# Fitting an antibody to the mixed surface of methylmalonyl-CoA epimerase

A surface that mixes oily and polar groups poses an awkward problem for a binder. Covering the hydrophobic parts is favorable, but it also strips water from their polar neighbors, which then need new partners. This site on human mitochondrial methylmalonyl-CoA epimerase is such a surface. It consists mostly of strands and loops, with valine, proline, leucine and phenylalanine scattered among charged and hydrogen-bonding residues.

Target sequence: QVTGSVWNLGRLNHVAIAVPDLEKAAAFYKNILGAQVSEAVPLPEHGVSVVFVNLGNTKMELLHPLGRDSPIAGFLQKNKAGGMHHICIEVDNINAAVMDLKKKKIRSLSEEVKIGAHGKPVIFLHPKDCGGVLVELEQA

Starting antibody Fv: VH: EVQLVQSGAEVKKPGASVKVSCKASGYSIIFYIMHWVRQAPGQGLEWIGGIYLMIDKTIYRRKFQGRVTMTADTSTSTVYMELSSLRSEDTAVYYCARLSGRGEAYWGQGTLVTVSS VL: DVQVTQSPSSLSASVGDRVTITCRSSQSLTSSDGKTFLSWYLHKPGKAPQLLIYEASNRASGVPDRFSGSGSGTDFTLTISSLQPEDFATYYCMQLYSSRNTFGQGTKVEIK

The two are predicted to dock like this:
């Protein structure tokens, strides 16, 4: 890391998968693929129920809508069988990253960094500027 | 088989702290929320909080905010609850529990904490 | 915070009686997919609580058929169809919808 660079990209924190049936999806990873799988946890403040699939070097988040205003409901409406919703990549300095990305004209989905489901600062980048992928940046 | 084994009874004076341990076996404490619940004499069950190690998150009931700390040691599969600034009304049996919205619940045997002058 | 309130606070009943306990939540505990985040527990002094009902209406493993649960949204009922001697205990509903879980205040079922 050089002093002129105010931020660095880190490791893949997770891949989020929107699923129409959380229990069925968790069972597939646990019973068929043999993964270590967490209990389902409701996160109503984030509009989802989540199951984590631990892969060692990263994790998958299986997400199902919780409540009427779920941020993934529209995705599941368009993708009824489910699918990859976003990736989350860690950064060492999220505020610097946001400033730099704004200078480079990369749109974010919110004006300000927010606190994500993991209790860490996060921001989502607009998929049209990210090759069609919804990218979440999370403070390490 | 899932088992939760708690530390023994404690007698404390007002103003002190107590730290209760809960050793889990038969599963990984990383993948399940560990809850703490108490029951004071003549009172109902009261949820204190929970710790979810997978996302490094603790949530406490608002009345305990600032007095309770939950931690864990994954190498010994043990979760701890520390309650500070003890008062006589904190006298209770304290339980650790793995509670889910599914058909399984596992409780520790309970730890009596007595706060008296 | 989501509050759950039980009724009655206590009741007296005889072996063989039908017992009904209600639980009301300050917010809906039912998600858009129909899942309901409410459990019922039985608790006797000196023992750990015992799960009776999960997701409002499903009996936990080993729980006798005389226990049944019903309800959705904000209103829930635990029914014991024919009270047995071992059923004299305190019963609690518990909501698991919000991140700060809550128990009802309890309903003590006493022998008449």
């Amino acid at each position: 890391q050089v002093t002129g660079s105010v931020w660095n990209l880190g490791r893949l924190n997770h891949v989020a998968i929107a699923v129409p049936d959380l229990e069925k999806a968790a069972a597939f990873y646990k019973n068929i693929l043999g993964a270590q799988v967490s209990e389902a946890v409701p996160l109503p403040e984030h509009g989802v129920s989540v199951v984590f699939v631990n892969l060692g070097n990263t994790k998958m988040e299986l997400l199902h809508p919780l409540g009427r205003d779920s941020p993934i409901a529209g995705f599941l409406q368009k993708n009824k069988a489910g699918g990859m919703h976003h990736i989350c990549i860690e950064v060492d300095n999220i505020n610097a990253a946001v400033m730099d990305l704004k200078k480079k004209k990369i749109r974010s989905l919110s004006e300000e960094v927010k606190i994500g489901a993991h209790g860490k600062p996060v921001i989502f980048l607009h998929p049209k500027d990210c090759g069609g992928v919804l990218v979440e940046l999370e403070q390490a | 088989e899932v088992q939760l084994v708690q530390s023994g009874a404690e007698v404390k004076k007002p103003g002190a702290s107590v730290k209760v341990s809960c050793k889990a076996s038969g599963y990984s404490i990383i993948f399940y929320i560990m809850h703490w619940v108490r029951q004071a004499p003549g009172q109902g069950l009261e949820w204190i909080g929970g710790i979810y190690l997978m996302i490094d998150k603790t949530i406490y009931r608002r009345k305990f905010q600032g007095r309770v700390t939950m931690t864990a040691d994954t190498s010994t599969s043990t979760v701890y609850m520390e309650l500070s600034s003890l008062r006589s009304e904190d006298t209770a049996v304290y339980y650790c529990a793995r509670l889910s919205g599914r058909g399984e619940a596992y409780w520790g045997q309970g730890t009596l904490v007595t706060v008296s002058s | 915070d989501v509050q759950v309130t039980q009724s009655p606070s206590s009741l007296s009943a005889s072996v063989g009686d039908r017992v009904t306990i209600t639980c009301r939540s300050s917010q809906s505990l039912t998600s858009s997919d129909g899942k309901t985040f409410l459990s019922w527990y039985l608790h006797k002094p000196g023992k750990a609580p015992q799960l009776l009902i999960y997701e409002a209406s499903n009996r936990a493993s080993g729980v006798p058929d005389r226990f049944s649960g019903s309800g959705s949204g904000t209103d829930f009922t635990l029914t014991i169809s024919s009270l047995q001697p071992e059923d004299f205990a305190t019963y609690y509903c518990m909501q698991l919808y919000s991140s700060r879980n809550t128990f009802g205040q309890g309903t003590k079922v006493e022998i008449k």

A script chose the mutations, and each variant was built on and compared with the best design so far, called the reference. All structures were modeled, and the effects on binding are estimates that have not been tested by experiment. Residues are numbered sequentially along each chain, without an antibody numbering scheme.

## Step 1: Heavy-chain I55T

The mutation I55T, in CDR-H2, was predicted to weaken binding greatly. The isoleucine had rested against target F52 and H118, whereas the threonine variant could not be placed reliably on the target. Threonine keeps the branched shape but is smaller and carries a hydroxyl, so it probably made a poorer partner for those rings. Isoleucine stayed.

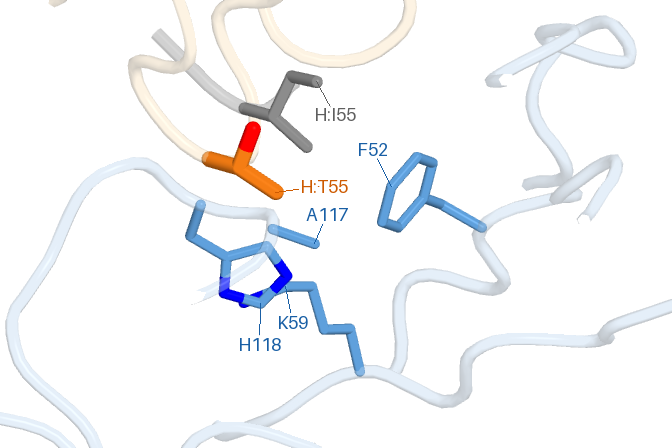
Heavy-chain I55T, with the old side chain in gray, the new one in orange and target F52, K59, A117 and H118 in blue. These views use one predicted model apiece and draw its polar contacts as dashes; some don't hold up in repeat predictions, and the text doesn't count them.

## Step 2: Heavy-chain L99R

With L99R in CDR-H3, the antibody was predicted to bind worse, and the mutation was dropped. The leucine had only grazed target E39. An arginine near a glutamate might seem attractive, but the model found no dependable binding arrangement. The contacts did not explain the loss, although a long, charged side chain may have fitted badly at the base of the loop.

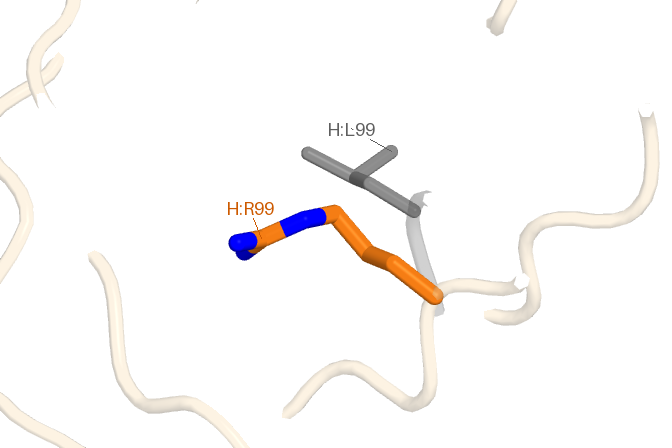
Heavy-chain L99R, with no target residue near enough to be drawn.

## Step 3: Heavy-chain F31T + K57R

Together, F31T in CDR-H1 and K57R in CDR-H2 were predicted to strengthen binding, and the pair entered the reference. The lysine had formed a salt bridge with target E45. Arginine instead lay against target H118 and G119 and hydrogen-bonded to the H118 backbone, a role that suits its flat, donor-rich tip. Threonine kept the phenylalanine's contacts with target Q36 and S38, but lost the contact with N54 and the backbone hydrogen bond with E39.

The antibody also shifted. Heavy-chain M54 and I55 reached target N54 and K59, respectively, and light-chain S32 bonded to the backbone of target R68, while heavy-chain I33 let go of target E39 and V41. Neither mutation could be credited alone.

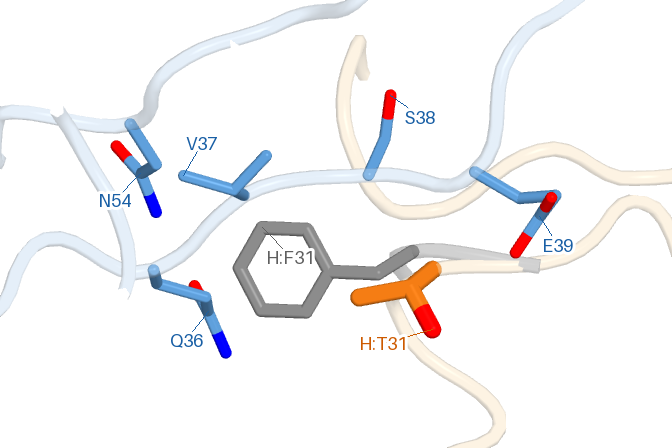
Heavy-chain F31T beside target Q36, V37, S38, E39 and N54.

## Step 4: Heavy-chain I30Q + R102K

Combining I30Q in CDR-H1 with R102K in CDR-H3 left predicted binding about the same. Glutamine turned a faint contact with target Q36 into a hydrogen bond, while lysine, like arginine before it, merely brushed target A40. An exposed hydrogen bond often gains little because water serves as well, which may have been the case here. The reference stood.

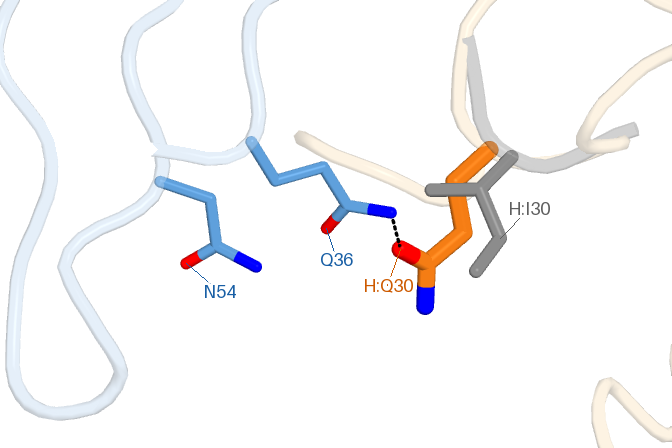
Heavy-chain I30Q with target Q36 and N54.

## Step 5: Heavy-chain E104L + light-chain F37Y

The variant carrying E104L in CDR-H3 and F37Y in CDR-L1 was expected to be a much weaker binder and was discarded. Light-chain F37 had covered target P42, P44 and L66, while heavy-chain E104 had made no consistent target contact. The new complex was too uncertain to interpret. A hydroxyl may have been unwelcome on that hydrophobic patch, or losing the glutamate may have disturbed CDR-H3.

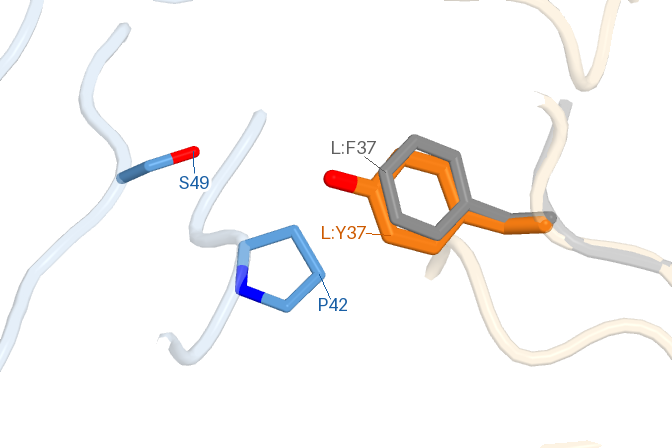
Light-chain F37Y near target P42 and S49, with the old binder superimposed on the new pose.

## Step 6: Heavy-chain M54G + light-chain S98G

M54G in CDR-H2 and S98G in CDR-L3 were predicted to be harmless together, though no improvement, and were not kept. Methionine's packing against target F52 and N54 gave way to a hydrogen bond from the glycine backbone to target K59. Light-chain position 98 traded a marginal contact with target E45 for one with P44.

As the antibody moved, heavy-chain I30 settled onto target Q36, F52 and N54, possibly standing in for the methionine. Meanwhile, heavy-chain I55 lost its packing with target K59, heavy-chain R57 its packing with target H118, and light-chain S32 its bond to target R68.

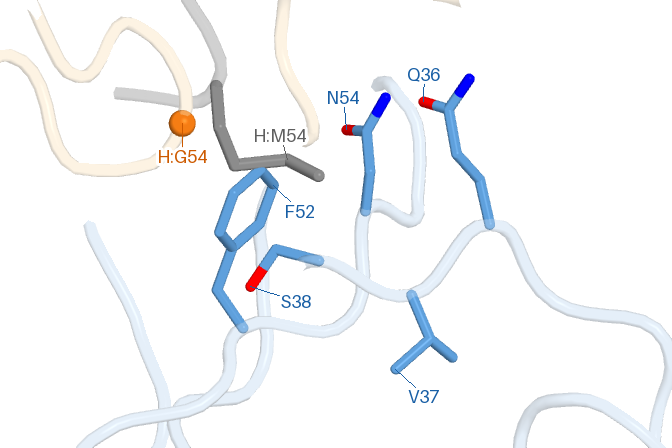
Heavy-chain M54G among target Q36, V37, S38, F52 and N54.

## Step 7: Heavy-chain R102Y

By the model, R102Y made the antibody about as likely to bind as before, so the reference was unchanged. Where arginine had skimmed target A40, tyrosine leaned on target P42, a common pairing of aromatic ring and proline. CDR-H1 gained contacts too, including a backbone hydrogen bond between heavy-chain T31 and target E39, while heavy-chain I55 lost target K59. The contacts did not reveal why these gains brought no benefit.

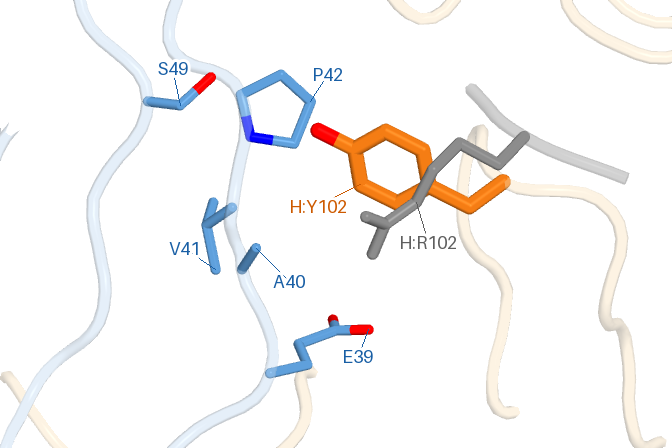
Heavy-chain R102Y with target E39, A40, V41, P42 and S49.

## Step 8: Heavy-chain M54N

M54N was predicted to be harmful and was rejected. The methionine had lain against target F52 and N54, and the variant gave no trustworthy pose. Since glycine had been tolerated here in step 6, albeit with a second mutation, lost bulk seemed an incomplete explanation. A polar amide may have been costly to bury beside the target's phenylalanine.

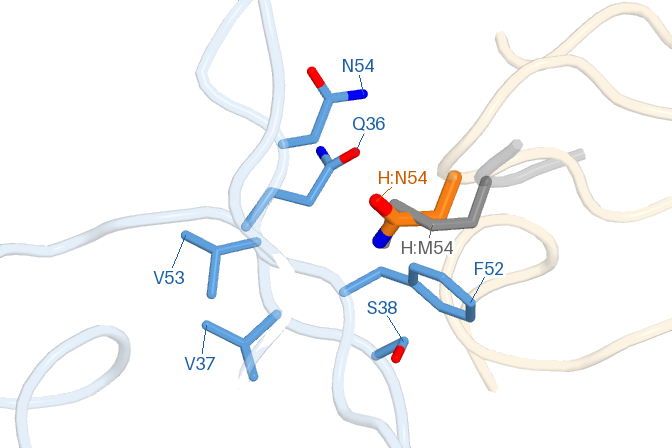
Heavy-chain M54N near target Q36, S38, F52 and N54.

## Step 9: Heavy-chain Y32R + light-chain L96M

Pairing Y32R in CDR-H1 with L96M in CDR-L3 was predicted to be neutral, and neither was carried forward. Arginine preserved the tyrosine's packing against target E39 and added a salt bridge to it. Methionine lost the leucine's slight touch on target P44. Among other adjustments, light-chain D33 exchanged a bond to the backbone of target G67 for contact with L66. The new charge pair may only have repaid the cost of shedding water.

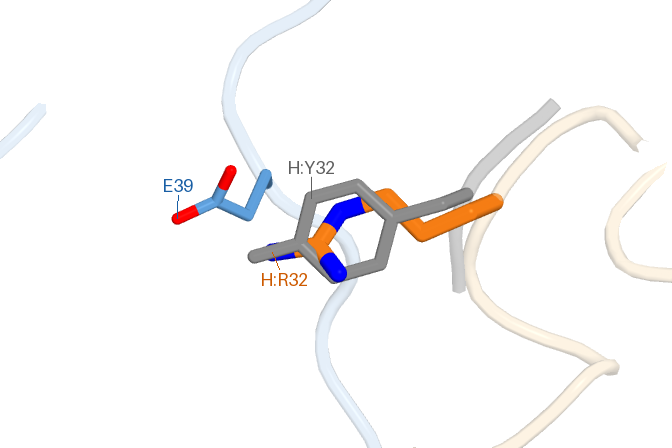
Heavy-chain Y32R next to target E39.

## Step 10: Heavy-chain T31Y

The T31Y variant was predicted to bind about as well as the reference, which kept its threonine. Tyrosine retained contact with target Q36 and S38, extended to N54, and hydrogen-bonded to Q36 and N54. Other contacts changed in both directions: heavy-chain D56 gained a salt bridge with target K120, for example, while light-chain Y97 left target E45. The position appeared to accept both small and large side chains.

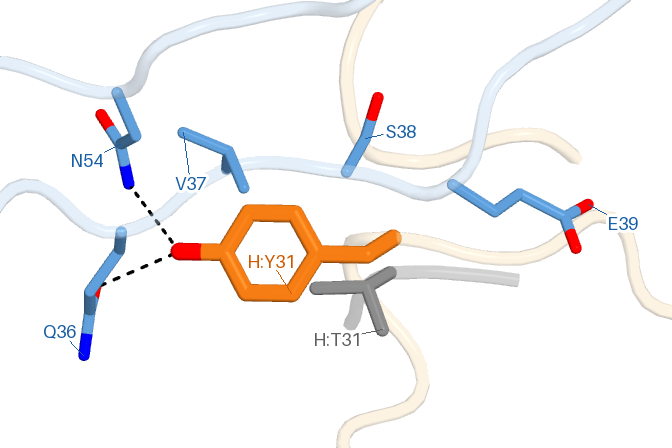
Heavy-chain T31Y alongside target Q36, V37, S38, E39 and N54.

## Step 11: Light-chain L96I

L96I had little predicted effect on binding and was set aside. Leucine had scarcely reached target P44, and isoleucine made no lasting contact. Farther away, heavy-chain S100 bonded to target E39, heavy-chain R102 paired with target E23, and heavy-chain M54 replaced I55 against target K59. As in step 9, this light-chain position seemed too peripheral to matter much.

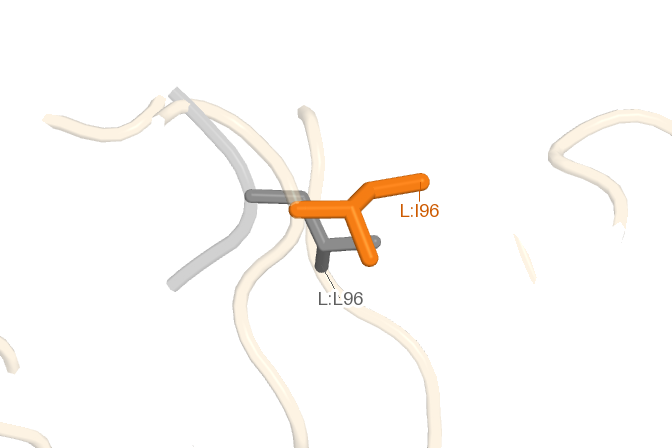
Light-chain L96I, with no target residue close enough to show.

## Step 12: Heavy-chain R57A + R102P

With R57A and R102P, the antibody was less likely to bind, by the model, so both arginines stayed. Alanine hardly reached target H118, giving up the hydrogen bond to its backbone and the packing against H118 and G119. Heavy-chain I59 picked up target G119, but contacts with target S38, N54 and G67 were lost elsewhere. Proline forfeited only a faint touch on target A40. Truncating heavy-chain R57 was a plausible cause, though proline could also have distorted CDR-H3.

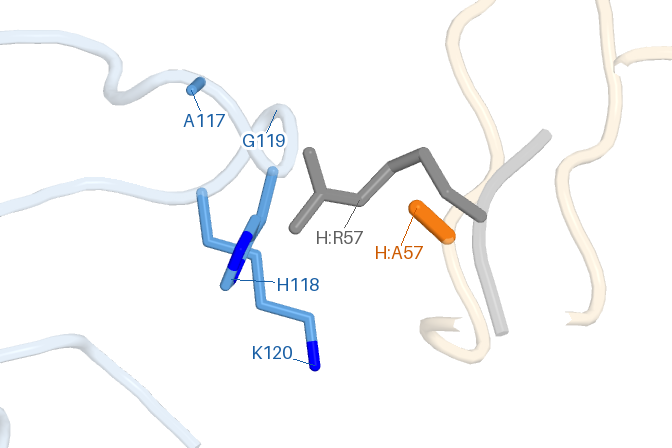
Heavy-chain R57A with target A117, H118, G119 and K120.

## Step 13: Heavy-chain Y52F

Y52F, in CDR-H2, was predicted to strengthen binding greatly, and this variant became the reference. The tyrosine had hydrogen-bonded to target S38 while its ring met target V41 and F52. Phenylalanine kept those ring contacts and simply packed against S38.

Nearby, heavy-chain T31 gained contact with target V37, and the backbones of heavy-chain T31 and I33 both hydrogen-bonded to target E39. Light-chain Y97 lost contact with target E45. One reading is that the hydroxyl, despite its hydrogen bond, had prevented a snug fit in this pose.

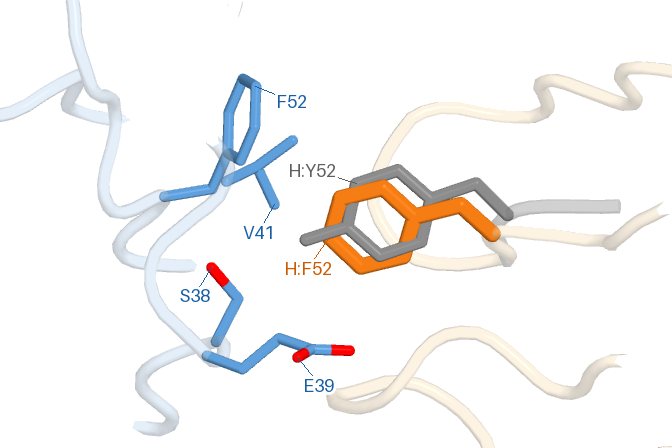
Heavy-chain Y52F facing target S38, E39, V41 and F52.

## Step 14: Light-chain S32I

The CDR-L1 mutation S32I was predicted to be helpful and joined the reference. Serine had made only glancing contact with target G67. Isoleucine stretched along target P65, L66, G67 and R68, and its backbone hydrogen-bonded to that of L66. Light-chain D33 also gained a bond to target H64, and heavy-chain M54 reached target K59. The larger, nonpolar side chain probably helped seat the two loops against each other.

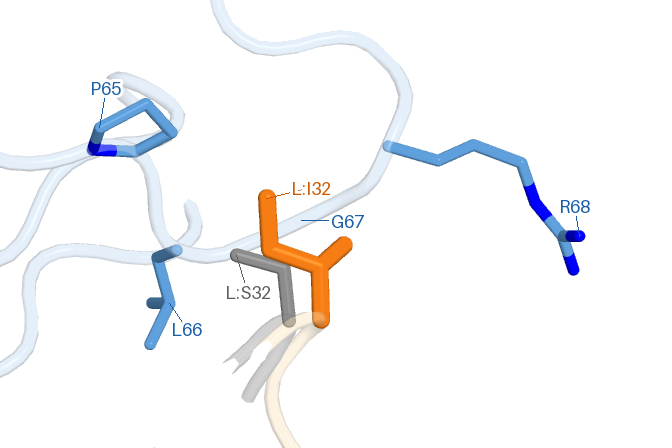
Light-chain S32I beside target P65, L66, G67 and R68.

## Step 15: Heavy-chain Y32H

Y32H was expected to give a binder of similar strength and was not adopted. Histidine rested on target E39 as tyrosine had. Heavy-chain I30 gained contact with target Q36, while heavy-chain T31 lost target S38 and heavy-chain R102 lost a salt bridge with target E23. Together with step 9, this suggested that several kinds of side chain could cover the target's E39.

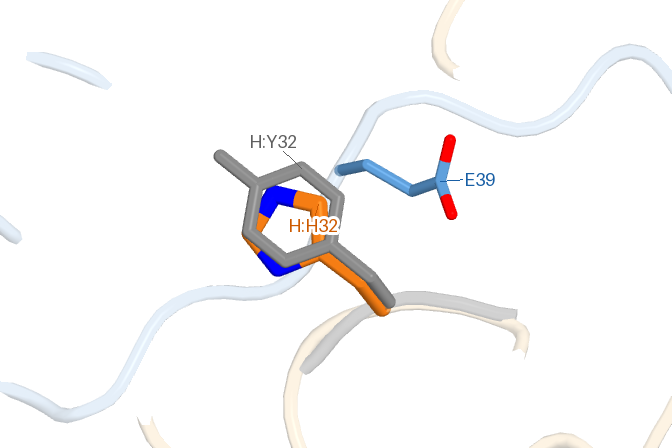
Heavy-chain Y32H with target E39.

## Step 16: Heavy-chain I33R

Introducing I33R into CDR-H1 was predicted to weaken binding, so isoleucine remained. Arginine kept the backbone hydrogen bond to target E39 and added both a salt bridge with it and packing against target V41. Across the interface, however, light-chain S31 and I32 lost their hold on target L66, including the I32 backbone bond. Making room for arginine may have cost the light chain more than the heavy chain gained.

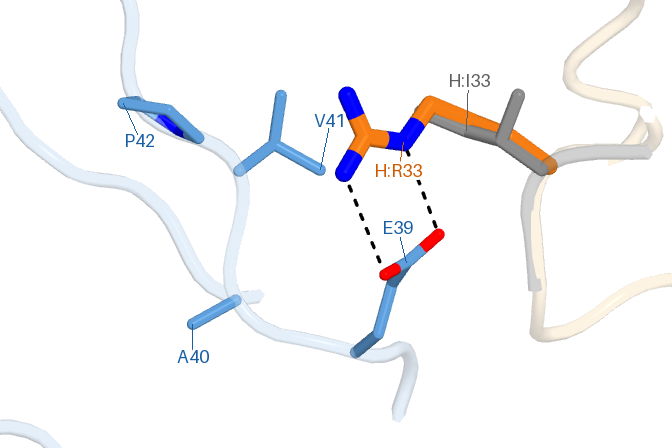
Heavy-chain I33R near target E39, A40, V41 and P42.

## Step 17: Heavy-chain I30N

I30N was predicted to make little difference, and the reference held. Both side chains only just reached target Q36. Heavy-chain T31 lost contact with target S38, and heavy-chain M54 with target K59, at no evident cost. As with glutamine in step 4, a polar residue seemed acceptable at this edge of the interface.

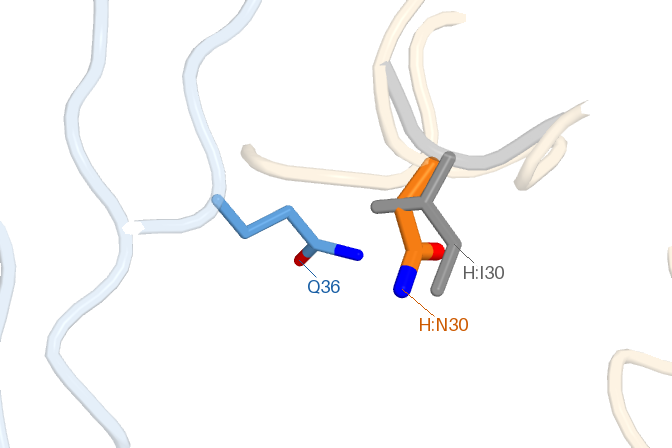
Heavy-chain I30N next to target Q36.

## The final design and what this target wants

The best design of the series carried heavy-chain F31T + Y52F + K57R and light-chain S32I. It was predicted to bind far better than the starting antibody, and its interface was modeled with confidence.

Final sequence: VH: EVQLVQSGAEVKKPGASVKVSCKASGYSIITYIMHWVRQAPGQGLEWIGGIFLMIDRTIYRRKFQGRVTMTADTSTSTVYMELSSLRSEDTAVYYCARLSGRGEAYWGQGTLVTVSS VL: DVQVTQSPSSLSASVGDRVTITCRSSQSLTSIDGKTFLSWYLHKPGKAPQLLIYEASNRASGVPDRFSGSGSGTDFTLTISSLQPEDFATYYCMQLYSSRNTFGQGTKVEIK

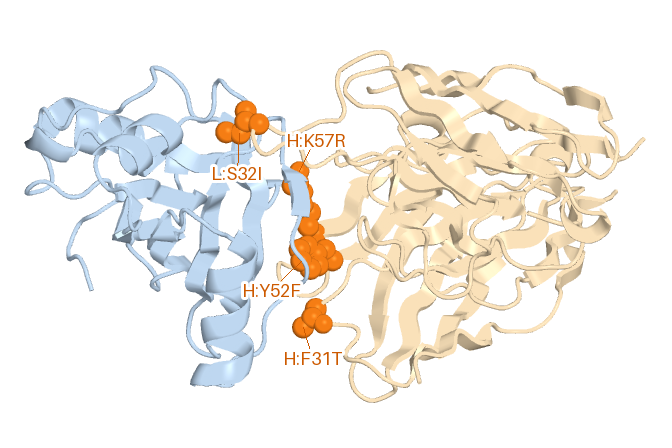
The whole final complex, with the target in pale blue, the antibody in pale orange and side chains that differ from the start as orange spheres.

The predictions favored nonpolar cover for two hydrophobic patches. Around target V41 and F52, that meant phenylalanine at heavy-chain 52 and isoleucine at heavy-chain 55, supported by heavy-chain M54. Around target P42, P44 and L66, it meant the rings of light-chain F37 and Y97, with isoleucine at light-chain 32 lying along the target loop.

Many of the polar contacts in the favored design involved backbone atoms. Heavy-chain T31 and I33 bonded through their backbones to target E39, and light-chain I32 did so to target L66. Heavy-chain R57, whose benefit was never isolated, supplied a long hydrogen-bond donor that reached the backbone of target A117 and lay against H118. Heavy-chain 30, 31, 32 and 102 and light-chain 96 each tolerated alternatives.

The predictions argued against small polar side chains at heavy-chain 54 and 55, a hydroxyl on the ring at heavy-chain 52, and arginine at heavy-chain 33 or 99. They also disfavored heavy-chain R57A + R102P and heavy-chain E104L + light-chain F37Y, each judged only as a pair. Extra side-chain hydrogen bonds and salt bridges often brought no predicted gain, and the clearest modeled benefits came from close nonpolar packing accompanied by backbone hydrogen bonds.